Mutating a minibinder against a cupin protein

The target is a mannose-6-phosphate isomerase-like protein (cupin superfamily) from Actinomycetota.

Target sequence: MDGVIAAPEVFRVLFENDRVRVVEVHIEAGQRVAEHTHRRPSVVVVEQPARLRYHADVHFAGDVEPVAMAGDHSVGDSPGEAVAGLLWSDPVGPHVVENVDDHAFHAVRIELKDVPGETARRHEAEV

Starting binder: SEEELYELYRRIMRFLSAIRAGSSREEIESARDAAVDMIFRLAEAGQLPEMIQELQEMARRRRR

Backbone model:
């Protein structure tokens, strides 16, 4: 389920045309975002970093050991020096994300609609 | 190149600022085209993920 559909309180469309969809992402401290996908490759601008924990396998009876790698790439790096906040995101399969920090996470995803041939054939990625 | 990465960042930030400020349609469209055209040009060349990764590396090294 697309993130804008699954969690409209987190994913807000700022702009959309035939080439891009620009989505604002705001995850409050402690907020767990419902299971969702991102089907398009994206340039991500992180405006307020936070520690994020990803749960890719939420249908098991217990927690799968959280993969700290997601928190690693958004851990308190200070993009306050401008360009450090740019990230690339391949398409992402179903996942749950949780902000485990004490402040909000805020970012913008620029989803690319017109990238030739790769998006639909390359599945499962991350936030 | 570092200058291309900085230019890309600047174009993206101009676009986002224009949307949020409620700038004229012409300014939003101009900023959008500048950013989006550069994004797609770099993406088609296969360079964009690598360039962004290099930007993250430089930022980590400049952090105190």
């Amino acid at each position: 389920m697309d993130g804008v559909i699954a969690a409209p309180e987190v994913f807000r469309v700022l702009f959309e045309n035939d080439r891009v969809r620009v989505v604002e992402v705001h995850i409050e401290a402690g907020q767990r975002v419902a299971e969702h996908t991102h089907r398009r490759p994206s340039v991500v601008v992180v405006e307020q970093p936070a520690r994020l924990r990803y749960h890719a396998d939420v249908h098991f009876a217990g927690d799968v050991e959280p993969v700290a790698m997601a928190g690693d790439h958004s851990v308190g790096d200070s993009p306050g020096e401008a360009v450090a906040g740019l990230l690339w995101s391949d398409p992402v399969g179903p996942h749950v994300v949780e902000n485990v920090d004490d402040h909000a996470f805020h970012a913008v995803r620029i989803e690319l609609k017109d990238v030739p041939g790769e998006t639909a054939r390359r599945h499962e990625a991350e936030v | 190149s570092e200058e291309e990465l900085y230019e890309l960042y600047r174009r993206i930030m101009r676009f986002l600022s224009a949307i949020r400020a409620g700038s004229s349609r012409e300014e939003i469209e101009s900023a959008r085209d500048a950013a989006v055209d550069m994004i797609f040009r770099l993406a088609e060349a296969g360079q964009l993920p690598e360039m962004i990764q290099e930007l993250q590396e430089m930022a980590r090294r400049r952090r105190r």

All structures and binding outcomes here come from computation rather than experiment.

1. Q: The binder's Arg20 forms salt bridges with target Glu24 and Glu47, Ile52 packs against target Val43, Leu86, Leu87 and Trp88, and Arg63 has no steady contact. Is R20P/I52Q/R63N predicted to outperform the running best, our starting design? A: No, it underperforms badly, and no reliable pose emerges. Proline removes a charge and may disrupt the first helix, while polar glutamine probably suits a greasy patch poorly.

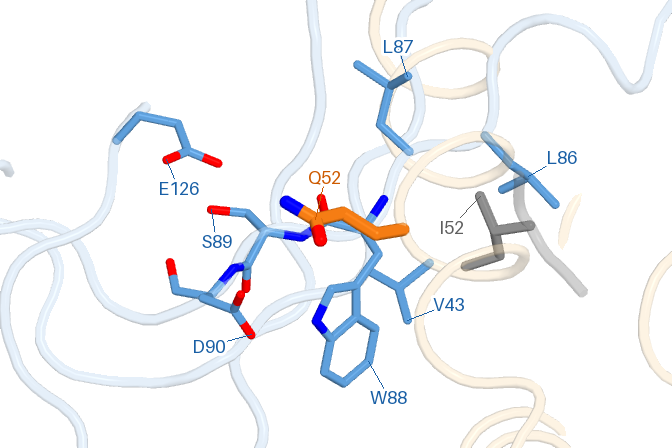
I52Q, overlaid on the earlier pose near target Val43 and Leu86 to Trp88, with the old side chain gray, the new one orange and target residues blue. Only one of the repeated predictions is pictured each time, with dashes for its possible hydrogen bonds; only those that persist from model to model count as bonds in the text.

2. Q: Binder Phe40 rests on target Arg19, Leu112 and Val115, Leu55 grazes target Leu86, and Gln56 hydrogen-bonds to that residue's backbone while touching target Leu87. What affinity change is expected for F40L/L55T/Q56N? A: None to speak of. Leu40 keeps only Arg19, Thr55 meets target Val83, and Asn56 retains the hydrogen bond. Small losses and gains may cancel.

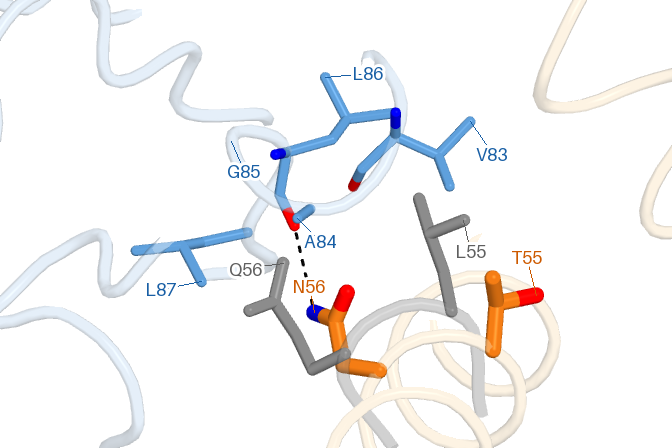
Q56N and L55T beside target Val83 to Leu87.

3. Q: Binder Glu4 and Gln53 have no steady contacts, while Gln56 holds the target's Leu86 backbone. Is the target predicted to be bound less tightly after E4V/Q53A/Q56N? A: No, more tightly, and this mutant becomes the running best. Val4 and Ala53 make no lasting contact, and Asn56 only brushes target Leu86 and Leu87. The contacts do not explain the gain, though alanine may steady the third helix.

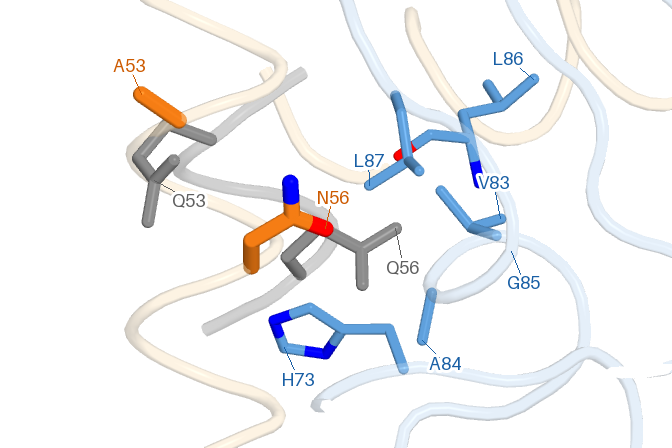
Q56N and Q53A with target His73 and Val83 to Leu87.

4. Q: Binder Arg20 pairs with the two target glutamates, Phe40 covers target Arg19, Leu112 and Val115, and Leu55 now touches target Val83. Should R20F/F40Y/L55V outperform the running best in predicted binding? A: No, it underperforms. Phe20 packs against target Leu14, Glu24, His106 and Val108, Tyr40 hydrogen-bonds to the target backbone at Arg19, Lys113 and Asp114, and Val55 loses contact. These additions perhaps cannot repay the lost salt bridges.

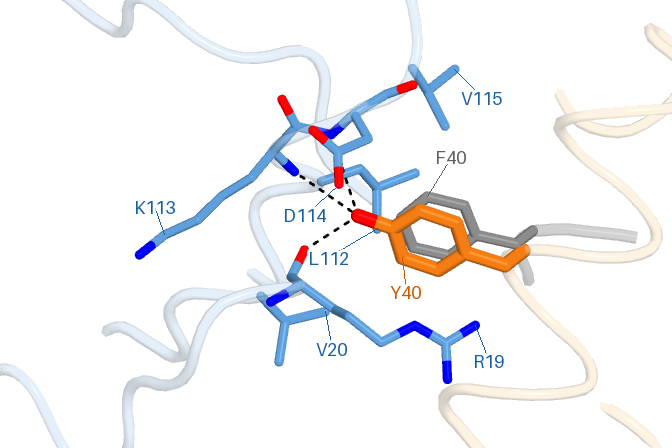
F40Y among target Arg19, Val20 and Leu112 to Val115.

5. Q: Binder Arg32 lies against target Phe15, Ile39 against target Val43, Ile110 and Leu112, and Leu48 against target Trp88. How is affinity expected to change with R32K/I39L/L48Y? A: It falls steeply. Lys32 and Tyr48 keep their partners, but Leu39 loses Ile110, the pose shifts, and binder Pro49 leaves Trp88. This hydrophobic surface may be sensitive to shape, though no single mutation can be blamed.

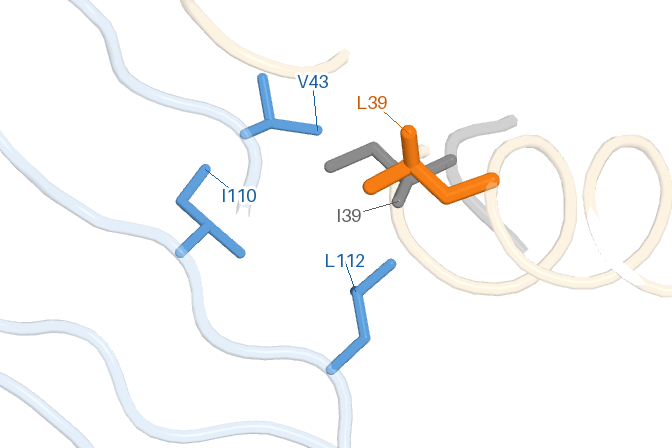
I39L beside target Val43, Ile110 and Leu112.

6. Q: Binder Leu16 packs against target Val108, Ala43 skims target Val115, and Arg62 has no stable partner. Do the predictions show looser binding after L16E/A43E/R62L? A: Yes, much looser. Glu16 lies against target Val45 and Val108, close to the like-charged Glu47, while Glu43 and Leu62 find no partners. The binder shifts, and its Arg20 loses target Glu24. An acid among valines and beside another acid is the likely problem.

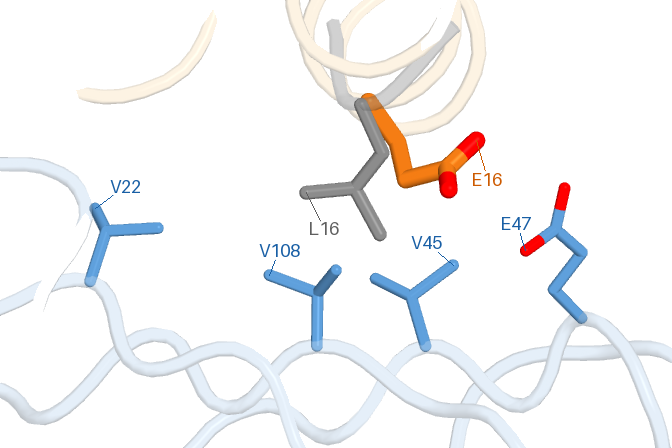
L16E near target Val22, Val45, Glu47 and Val108.

7. Q: Binder Arg20 bridges to target Glu24 and Glu47, Leu55 touches target Val83, and Arg60 has no steady contact. Is R20T/L55P/R60I modelled to bind better than the running best? A: No, worse. In a shifted pose Thr20 loses contact, while Pro55 and Ile60 merely graze target Asp90 and Val67, respectively. Every Arg20 replacement has come in a poorer mutant, suggesting its charge matters, although proline may also distort the third helix.

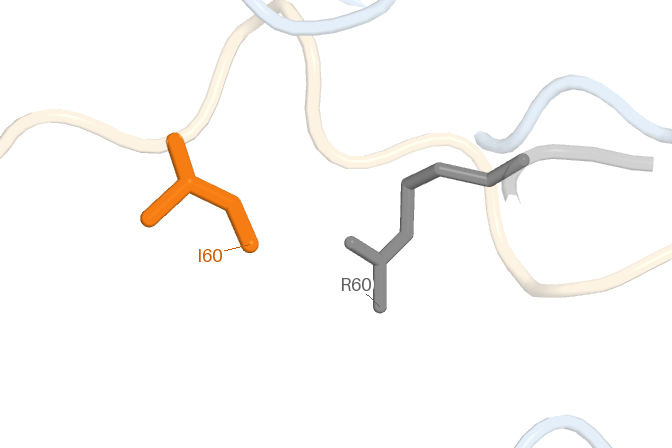
R60I, with the old binder overlaid on the new pose and no target residue near enough to draw.

8. Q: Binder Phe40 sits on target Arg19, Leu112 and Val115, and Ala43 just reaches Val115. What is the expected effect of F40L/A43R on affinity? A: A decrease. The pose moves, and Arg43 packs against target Trp88 and Val115 and forms a salt bridge with target Glu118. Leu40 keeps only glancing contacts, so the new charge pair may not cover the lost packing.

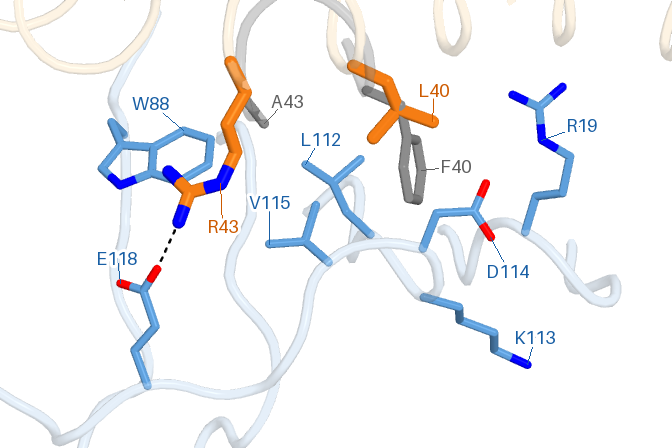
F40L and A43R with target Arg19, Trp88, Leu112, Val115 and Glu118.

9. Q: Binder Ala43 lightly touches target Val115, and Pro49 packs against target Trp88. Will predicted binding be weaker after A43R/P49L? A: Yes, far weaker. Leu49 still meets Trp88, but Arg43 only skims target Leu112 to Asp114, and in the shifted pose binder Phe40 loses target Leu112 and Val115. Proline's rigid ring may help position the start of the third helix.

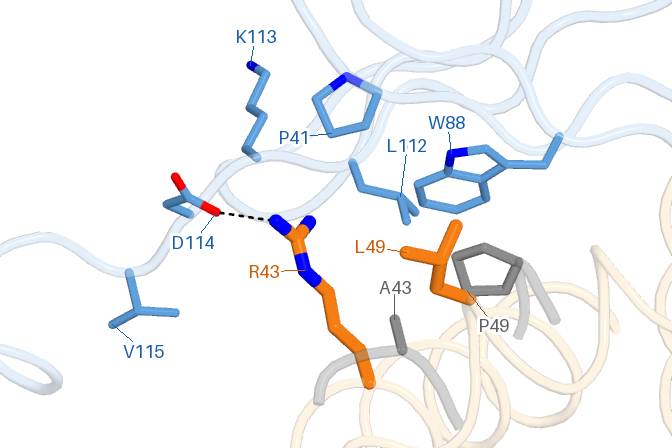
A43R and P49L near target Pro41, Trp88 and Leu112 to Val115.

10. Q: Binder Ala43 again starts at the edge of target Val115, and Ala59 has no steady contact. Is A43R/A59L predicted to outperform the running best? A: Yes, and it becomes the running best, keeping E4V, Q53A and Q56N. Arg43 only brushes target Pro41 and Leu112, and Leu59 makes no lasting contact. The binder resettles: its Leu16 gains target Val45 and Ile110 and its Ile19 gains target Val22, while its Ile12 and Ile39 lose Ile110. The benefit may be indirect, and since A43R also appears in two poorer mutants, it cannot take the credit alone.

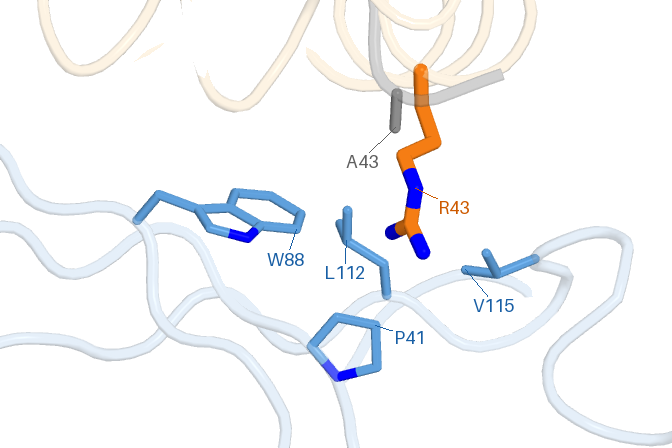
A43R with target Pro41, Trp88, Leu112 and Val115.

11. Q: Binder Phe40 now contacts target Arg19 and Leu112, and Pro49 still rests on target Trp88. What affinity change is expected for F40L/P49L? A: A decrease. Leu40 trades Leu112 for target Val20, and Leu49 stays on Trp88. As the pose shifts, the binder's Phe15 leaves the target's Phe15 and Val22, which suggests the disturbance reaches the first helix.

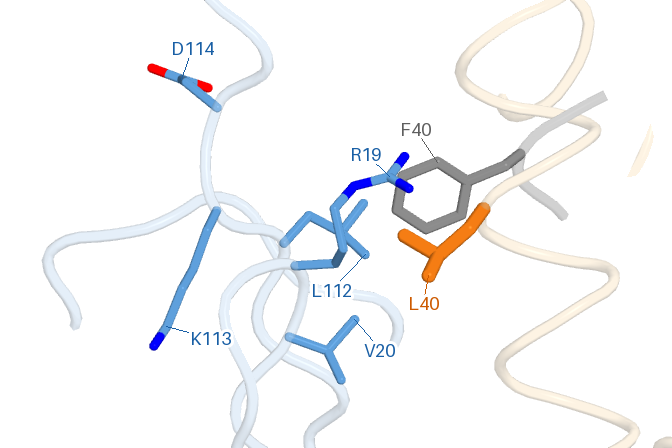
F40L beside target Arg19, Val20 and Leu112 to Asp114.

12. Q: Binder Ser17 has no steady partner, Pro49 touches target Trp88, and Leu55 now packs against target Leu86. Is the target modelled to be held less tightly after S17T/P49L/L55V? A: Yes, much less tightly. Thr17 stays free and Leu49 and Val55 keep their partners, but binder Leu16 loses target Ile110 and binder Val36 loses target Arg19. Threonine and valine favor helices only weakly, which may compound the loss of proline.

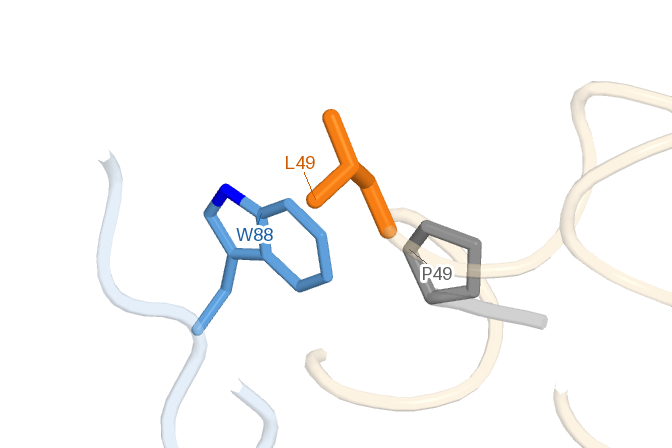
P49L beside target Trp88.

13. Q: Binder Ser17 and Glu44 make no regular contacts, while Pro49 lies on target Trp88. Does S17T/E44G/P49L beat the running best in predicted binding? A: No, it falls far short and yields no trustworthy pose. Flexible glycine may loosen the second helix, and P49L is again a suspect.

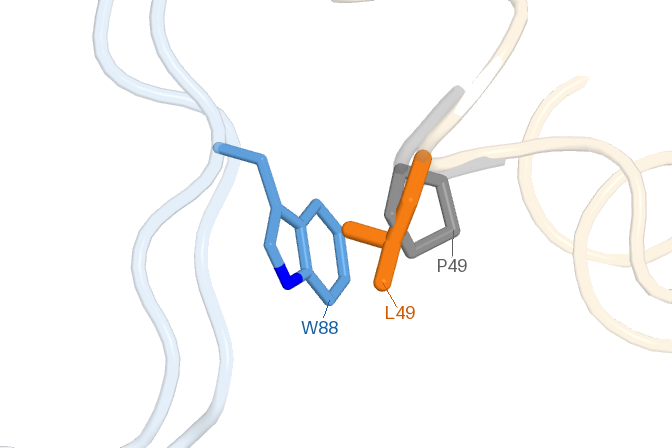
P49L, overlaid on the earlier pose next to target Trp88.

14. Q: Binder Pro49 and Leu55 pack against target Trp88 and Leu86, respectively. What should we expect for affinity with only P49L/L55V? A: A large decrease, so the drop in mutant 12 does not require S17T. Both new residues keep their partners, and the contacts offer no explanation. P49L is never tested alone, but every mutant carrying it fares worse, hinting at a structural role for proline.

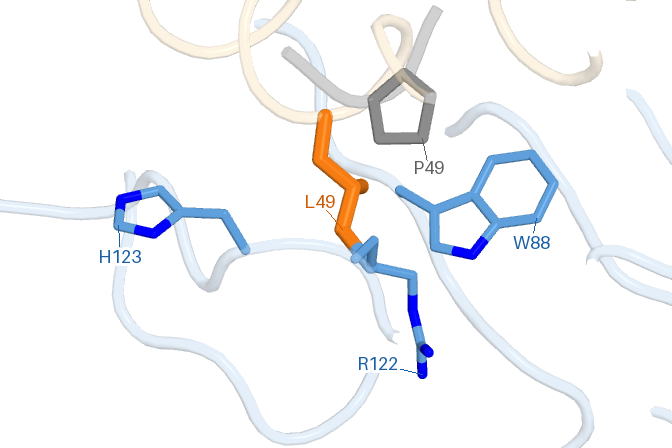
P49L with target Trp88, Arg122 and His123.

15. Q: Binder Met13 touches target Val45 and Val83, and Phe40 touches target Arg19 and Leu112. Is binding predicted to loosen after M13Y/F40L? A: No, it stays about the same. Tyr13 packs against target Ala82 and Val83, and Leu40 against target Arg19 and Val20. In the shifted pose binder Ile12 gains target Val45 and Leu86, perhaps offsetting other losses. Leucine at 40 thus seems tolerable in some combinations, though it never appears in an improved mutant.

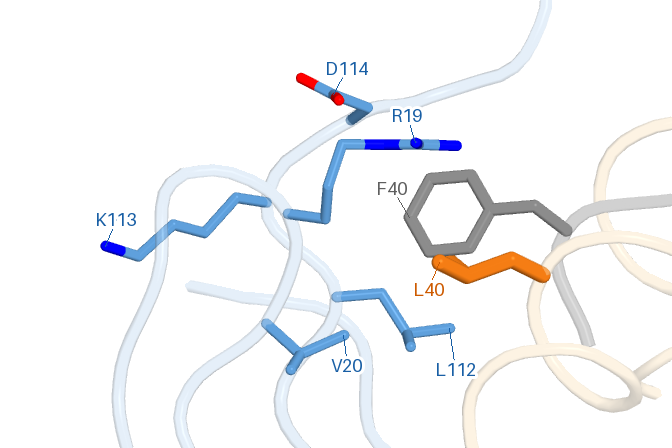
F40L near target Arg19, Val20 and Leu112 to Asp114.

16. Q: Binder Asp37 forms a salt bridge with target Arg19, and Phe40 packs against that arginine and target Leu112. Is D37V/F40W predicted to outperform the running best? A: No, it underperforms by a wide margin. Val37 loses contact, Trp40 swaps Leu112 for target Val115, and binder Ile19 leaves target Phe15 and Val22. The missing charge pair and the bulkier ring could both contribute.

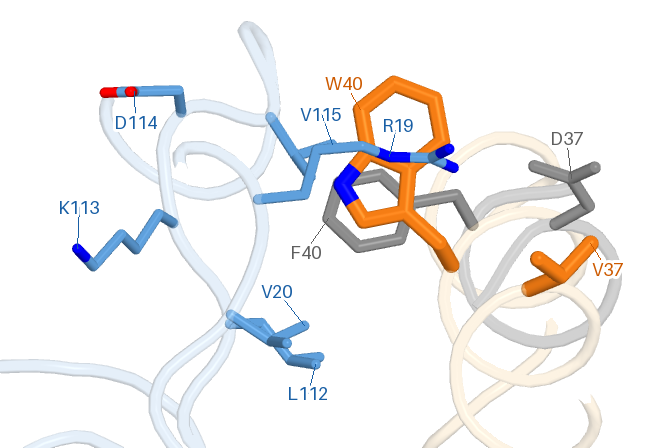
D37V and F40W with target Arg19, Val20 and Leu112 to Val115.

The overall best is mutant 10, carrying E4V, A43R, Q53A, Q56N and A59L. Its modelled interface is confident, and it is predicted to bind far better than the start.

Final binder: SEEVLYELYRRIMRFLSAIRAGSSREEIESARDAAVDMIFRLREAGQLPEMIAELNEMLRRRRR

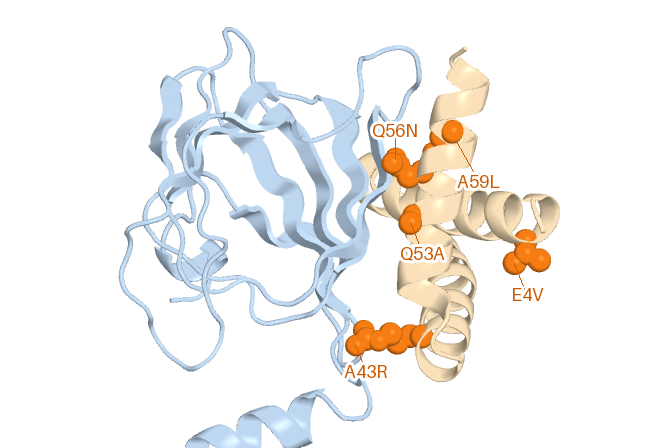
The final complex, with the target pale blue, the binder pale orange and side chains that differ from the start as orange spheres.

What does this target want? The predictions favor hydrophobic side chains across its strands. Binder Phe15, Leu16 and Ile19 together cover target Leu14, Phe15, Val22, Val45, Val108 and Ile110. Binder Ile39 and Phe40 meet target Leu112, while binder Leu48, Pro49 and Ile52 gather around target Trp88. Around this core, they favor complementary charges, binder Arg20 with target Glu47 and binder Asp37 with target Arg19, and they accommodate a small amide at binder position 56 that hydrogen-bonds to the target's Leu86 backbone.

The predictions disfavor replacing binder Pro49 with leucine, removing either charge pair, placing an acid at position 16, enlarging Phe40, or putting proline or glycine within the helices. Because the mutations always come in groups, each of these warnings is an inference. Both predicted gains come from mutations that barely reach the target, if at all, so how the binder holds its shape and sits may matter more than added contacts.